Client: My target is a Cro/Cl family transcriptional regulator from Pseudomonas: MPGKERPIDQVVRLAGGQAELARRCNTSQPRIWQCINRNQRVPADLVIPFEKAVMGEVTRHQLRPDLYPVETTEAPSE

The starting design is this antibody Fv: VH: QVQLVQSGAEVKKPGASVKVSCKASGYTFTDYYMHWVRQAPGQGLEWMGEIDAGDGETNYNEKFNTRVTMTRDTSTSTVYMELSSLRSEDTAVYYCVLMFLGEDDSLSSYWGQGTTVTVSS VL: DIQLTQSPSFLSASVGDRVTITCSASTSSRSFEWYQQKPGKAPKLLIYTASNLQSGVPSRFSGSGSGTEFTLTISSLQPEDFATYYCHQLYINLGTFGQGTKLEIK

Backbone model:
Amino acid sequence: MPGKERPIDQVVRLAGGQAELARRCNTSQPRIWQCINRNQRVPADLVIPFEKAVMGEVTRHQLRPDLYPVETTEAPSE
Amino acid sequence: QVQLVQSGAEVKKPGASVKVSCKASGYTFTDYYMHWVRQAPGQGLEWMGEIDAGDGETNYNEKFNTRVTMTRDTSTSTVYMELSSLRSEDTAVYYCVLMFLGEDDSLSSYWGQGTTVTVSS
Amino acid sequence: DIQLTQSPSFLSASVGDRVTITCSASTSSRSFEWYQQKPGKAPKLLIYTASNLQSGVPSRFSGSGSGTEFTLTISSLQPEDFATYYCHQLYINLGTFGQGTKLEIK
């Protein structure tokens, strides 16, 4: 599979760069830089903001599957 | 301007616990991980783990995973490292370490002054 | 487990010599550093991201390498370069230091 991109790289690209992602998520570039350059897990408090920043194109389940596992049973919506 | 100031030296008996503090200043505390590194006398540097000062999540070296706990207090900009079930081989200098990102994407490291922990019967 | 193996563990050289210290990693990482430590002092960062000199570090120090093989070179050894040198790889789940290279000046 050529060019497999990490979820964090997708989020940064879709948001238009680290600085813009930081602005959309009310956070700082150092927090994002560490995810990219230190193979750091996305901080728990940034998972939902990142998902929202890219309109759900990259989901919480992709960013932190340990915190947001994909549900295999139909959730009650009623 | 970045400054890391650690708590003072400790003498402990085997089986006890020690809690070392590291007070940070001169930067946005919650933007960075704080790392802990120790060095036994005459030995090399050993990475113990890290804590995200922003959300409190930790990653520990497997060697210490069952004995180490790292916490932080954002109101005082202070990180704590607690090591339990102390053994004589835990005698070392313990450092808190910050890897600071400058505006030009350069990294700098800042080390606390070190805390000597001596474990002896 | 990340393993960093430095070679050599001990090196004795004369002022003016070119010295080379190597570090072999079991895992590739973008975060790769070289530190210098003198007795009684905390380590000092020399090189970050494999090849970038920290501000204030003399140009006789250089770093190179990628993937799993990295080298620190001192092009003309000076008396103040007597120290122990550590390679370091730091990622969220796995941080590690090499065992160190003690450099003595003859």

How does it sit on the target?

Consultant: All the structures and binding effects here are computed, and only experiments could confirm them. Numbering is sequential along each chain. Antibody residues are marked heavy or light, and the rest are the target's.

The site is rich in arginine. In CDR-H2, heavy D52 and heavy D55 form salt bridges with R31, and heavy E57 with R64. In CDR-H3, heavy L101 and heavy L107 lie against W33. Heavy M99 and light L90 touch R38, while light I92 rests on N39 and Q40. This is our first reference, the best design so far, on which each variant is built and judged.

Client: What does heavy D31Y do in CDR-H1?

Consultant: Predicted affinity falls sharply. The aspartate hydrogen-bonds to S28, and its backbone to Q34. The variant has no reliable pose, but a bulky ring probably cannot reproduce that short polar link to S28.

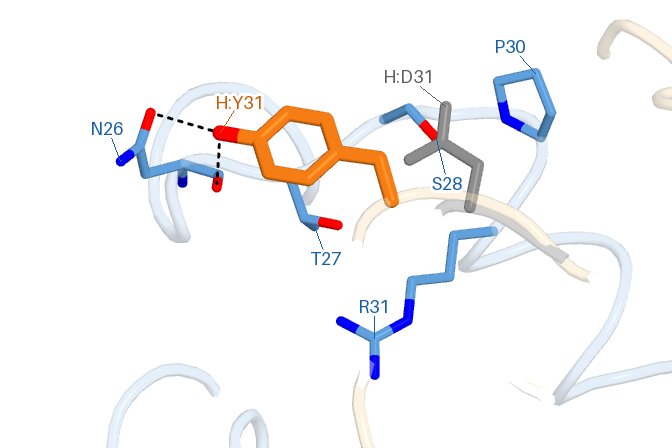
Heavy D31Y near target S28, P30 and R31, with the old side chain gray, the new one orange and target residues blue. Throughout, dashed lines are the polar contacts of just the one model drawn; the text follows the consensus of the predictions, so the two can differ.

Client: And heavy L107Y in CDR-H3?

Consultant: That swap is predicted to be strongly deleterious. Leucine lies against the W33 ring, and with tyrosine the binding arrangement becomes uncertain. The space may suit a flexible aliphatic group better than a larger, rigid ring.

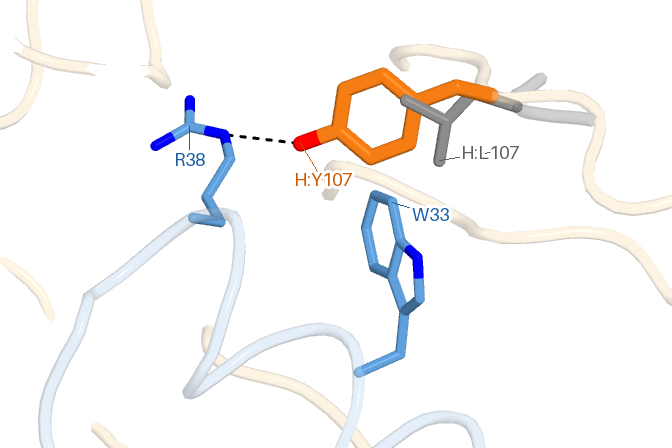
Heavy L107Y beside target W33 and R38.

Client: What about heavy E57I in CDR-H2?

Consultant: Predicted affinity is far lower. Isoleucine has no charge to replace the glutamate's salt bridge with R64. That is a plausible cause, although the variant cannot be placed with confidence.

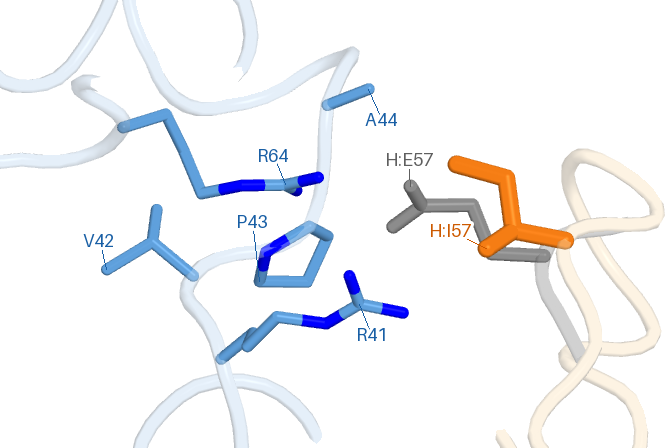
Heavy E57I laid onto the reference pose, near target R41, A44 and R64.

Client: Suppose heavy Y32F, light R30Y and light L90P come together?

Consultant: Predicted affinity falls steeply. In the reference, heavy Y32 touches P30, light L90 touches R38, and light R30 hydrogen-bonds to N37 while sitting near the similarly charged R6. No dependable pose emerges for the variant. Proline could distort CDR-L3, but the three effects cannot be separated.

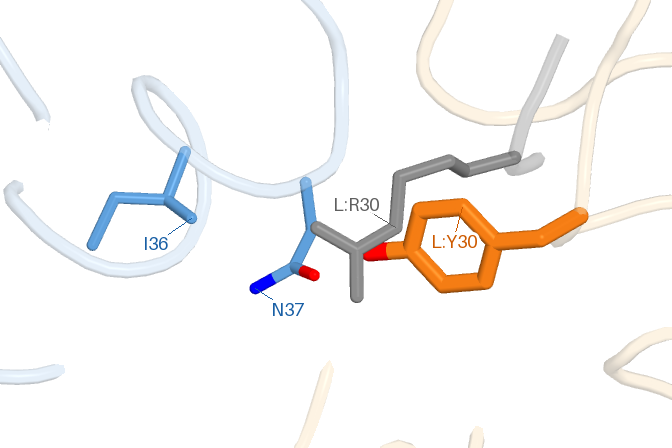
Light R30Y overlaid on the reference pose, beside target I36 and N37.

Client: How does heavy L101V fare in CDR-H3?

Consultant: Predicted affinity rises, and this becomes the reference. Leucine contacts P30 and W33, whereas valine contacts W33 and Q34. Heavy D105 also comes against W33 and light N93 against N39, though light S31 loses its hydrogen bond to R38. The shorter side chain may let the surrounding loops settle more comfortably.

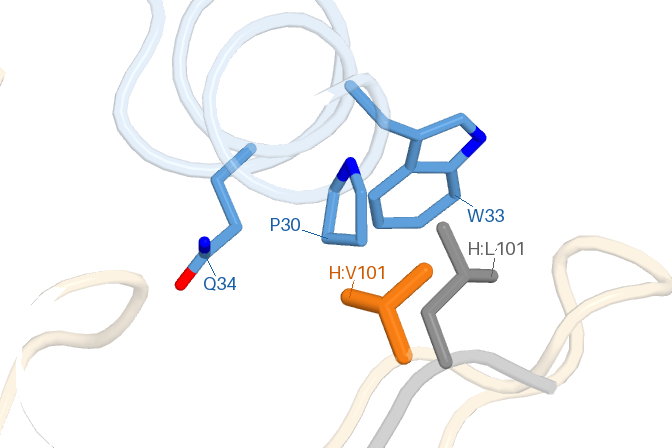
Heavy L101V with target P30, W33 and Q34.

Client: What happens with heavy D31E, heavy Y33Q and heavy M99D?

Consultant: Together they are predicted to be deleterious. Heavy E31 keeps the bonds to S28 and Q34, heavy D99 turns packing against R38 into a salt bridge, and light S31 regains its bond to R38. However, heavy Y33 rests on N39 in the reference, and glutamine only grazes Q34 and N39. Lost packing, or the cost of burying a charge, may outweigh the polar gains.

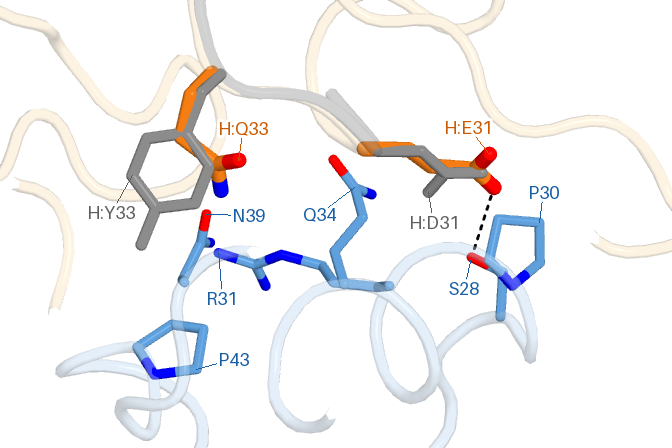
Heavy D31E and heavy Y33Q near target S28, Q34 and N39.

Client: And heavy Y33F with heavy D105N and light H88D?

Consultant: Predicted affinity is lower. Heavy F33 still meets N39, heavy N105 keeps W33 and adds a hydrogen bond to Q29, and light 88 hardly reaches R38 either way. R41 gains a salt bridge with heavy E57 but loses its packing with light I92 and light N93. That exchange might be costly, though no single swap can be blamed.

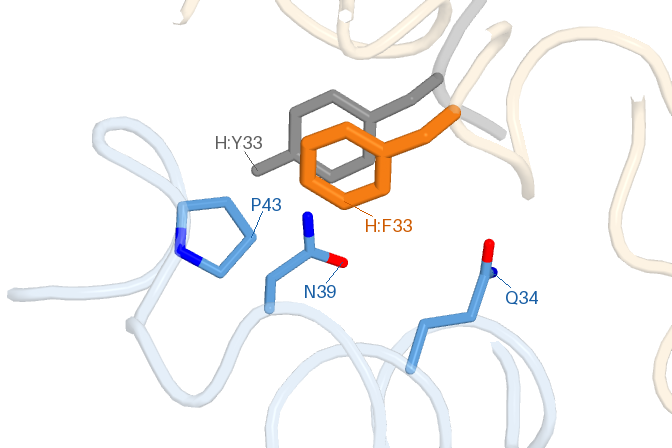
Heavy Y33F beside target Q34, N39 and P43.

Client: What of heavy G54S, light S29A and light N93R?

Consultant: This combination is predicted to be highly deleterious. In the reference, heavy G54 skims R31 and D45, light S29 hydrogen-bonds to Q40, and light N93 bonds to N39 and lies against R41. The new contacts are unresolved. Alanine removes a hydroxyl and arginine brings positive charge toward R41, so either could contribute, as could crowding by the new serine.

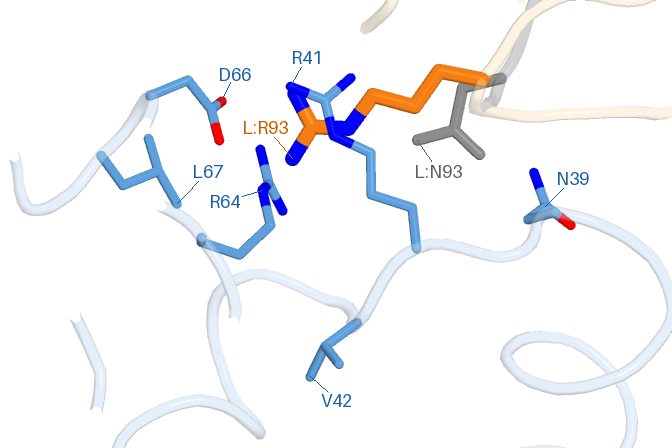
Light N93R superimposed on the reference pose, near target N39, R41, R64 and D66.

Client: What does light S29G do alone, in CDR-L1?

Consultant: Predicted affinity is much lower. Glycine lacks the hydroxyl that bonds to Q40 and may also loosen the loop. Without a trustworthy pose, both explanations remain inferences.

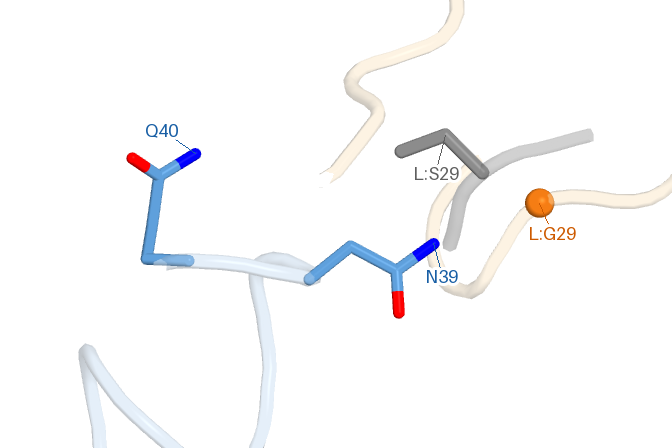
Light S29G with target N39 and Q40.

Client: And light S29D?

Consultant: Again predicted affinity falls sharply, with no settled pose. Aspartate can accept hydrogen bonds but cannot donate one as serine does. Taken with glycine, this suggests that a small, neutral hydroxyl is what suits the spot beside Q40.

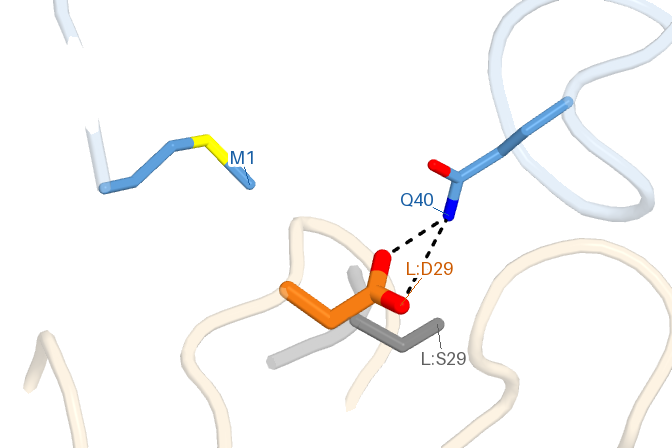
Light S29D near target M1 and Q40.

Client: How about heavy V101A?

Consultant: It is predicted to be neutral, so valine stays. Alanine keeps W33 but gives up Q34, while heavy D105 gains a hydrogen bond to W33 and light R30 no longer sits close to R6. These changes may cancel, and the position seems to need little bulk.

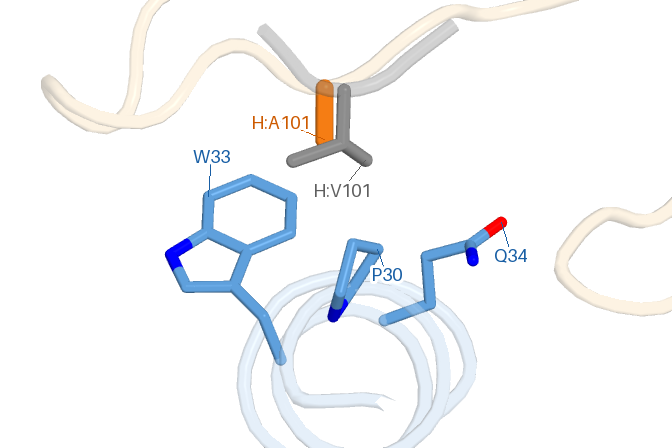
Heavy V101A beside target P30, W33 and Q34.

Client: What does light I92D do in CDR-L3?

Consultant: Predicted affinity is higher, and the swap joins heavy L101V in the reference. The backbone-to-backbone hydrogen bond with N39 persists, and where isoleucine simply leans on R41, aspartate forms a salt bridge. The backbones of heavy Y33 and heavy G102 also gain bonds to Q34 and Q29 respectively, and light R30 meets Q40. Matching the arginine's charge is the likeliest benefit.

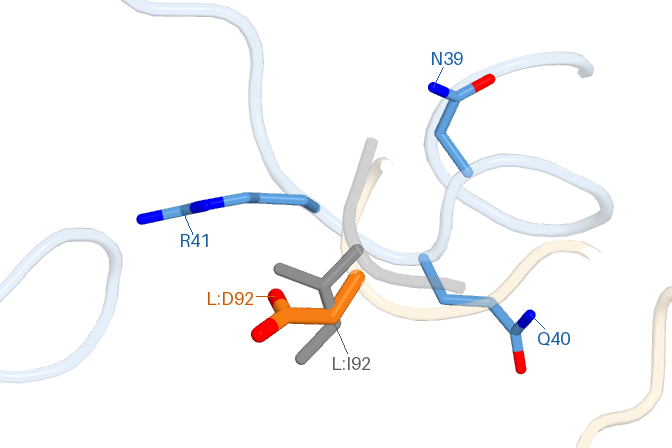
Light I92D with target N39, Q40 and R41.

Client: And light S31I in CDR-L1?

Consultant: Predicted affinity falls. Both side chains touch R38, but with isoleucine, heavy H35 loses its hydrogen bond to R38, heavy Y33 its backbone bond to Q34, and heavy Y32 its contact with P30. Heavy E57 picks up R41 and heavy L107 picks up R38. The extra bulk may nudge the target into a poorer overall fit.

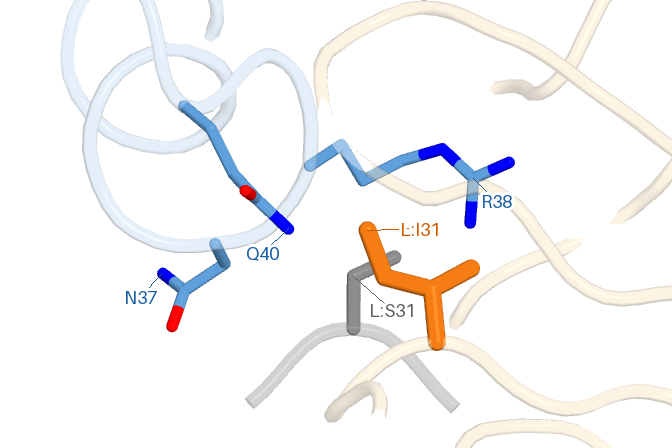
Light S31I near target N37, R38 and Q40.

Client: What about heavy Y33R, heavy F100T and light L90E?

Consultant: The set is predicted to be beneficial, and all three enter the reference. Light L90 lies against R38 and N39, whereas glutamate there forms a salt bridge with R38. Heavy R33 trades the tyrosine's Q34 and N39 contacts for packing and a hydrogen bond with Q40. Heavy 100 makes no lasting contact in either form.

Elsewhere, heavy D105 bonds to W33, light S29 bonds to N39 and heavy L107 reaches R38, while heavy H35 and heavy M99 let go of R38, and heavy E50 of N39. The new charge pair may help, but no swap can take sole credit.

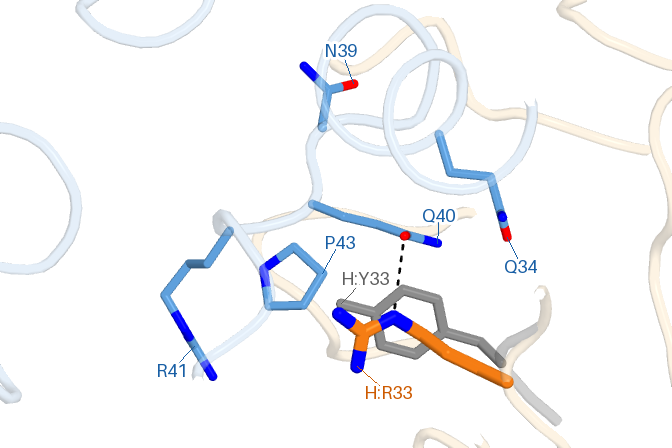
Heavy Y33R among target Q34, N39, Q40 and R41.

Client: How does light N93L fare in CDR-L3?

Consultant: Predicted affinity is lower. Asparagine lies against Q40 and R41 and hydrogen-bonds to the R41 backbone, while leucine offers only packing, against N39 and R41. Heavy R33 shifts its bond from Q40 to N39 and approaches the positive R38, and light S29 and light S31 lose bonds to N39 and R38 respectively. The amide appears to support a wider polar network.

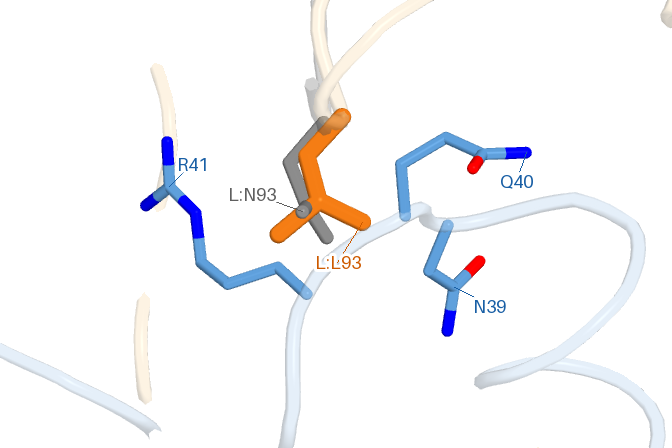
Light N93L beside target N39, Q40 and R41.

Client: Which design comes out best overall?

Consultant: The one carrying heavy Y33R, heavy F100T, heavy L101V, light L90E and light I92D. Its predicted affinity is far higher than the starting design's, and its interface is modelled with confidence.

Its sequence is: VH: QVQLVQSGAEVKKPGASVKVSCKASGYTFTDYRMHWVRQAPGQGLEWMGEIDAGDGETNYNEKFNTRVTMTRDTSTSTVYMELSSLRSEDTAVYYCVLMTVGEDDSLSSYWGQGTTVTVSS VL: DIQLTQSPSFLSASVGDRVTITCSASTSSRSFEWYQQKPGKAPKLLIYTASNLQSGVPSRFSGSGSGTEFTLTISSLQPEDFATYYCHQEYDNLGTFGQGTKLEIK

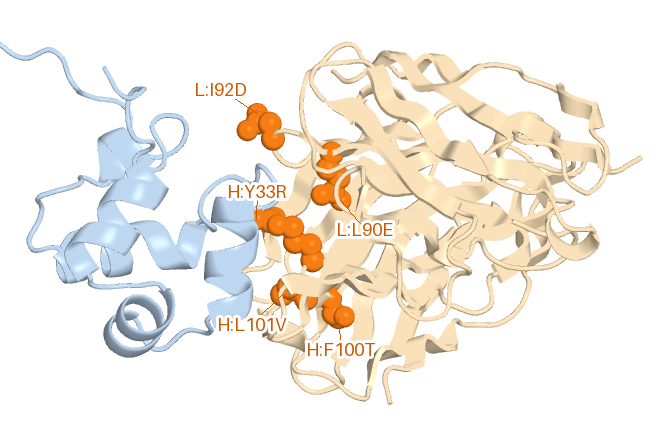
The whole final complex, with the target pale blue, the binder pale orange and side chains that differ from the start as orange spheres.

Client: So what does this target want from a binder?

Consultant: The predictions favor acidic side chains facing its arginines: heavy D52 and heavy D55 at R31, heavy E57 at R64, light E33 and light E90 at R38, and light D92 at R41. Single swaps support heavy E57 and light D92 most directly. A new salt bridge is no guarantee, since the variant containing heavy M99D gains one and still has lower predicted affinity.

Around P30 and W33, they favor modest aliphatic groups, with valine or alanine at heavy 101 and leucine at heavy 107. Compact hydrogen-bonding residues suit the polar stretches: heavy D31 at S28, and light S29, light S31 and light N93 along the loop from R38 to R41, where the longer heavy R33 also reaches Q40.

They argue against tyrosine at heavy 31 or heavy 107, glycine or aspartate at light 29, and hydrophobic replacements at heavy 57, light 31 or light 93.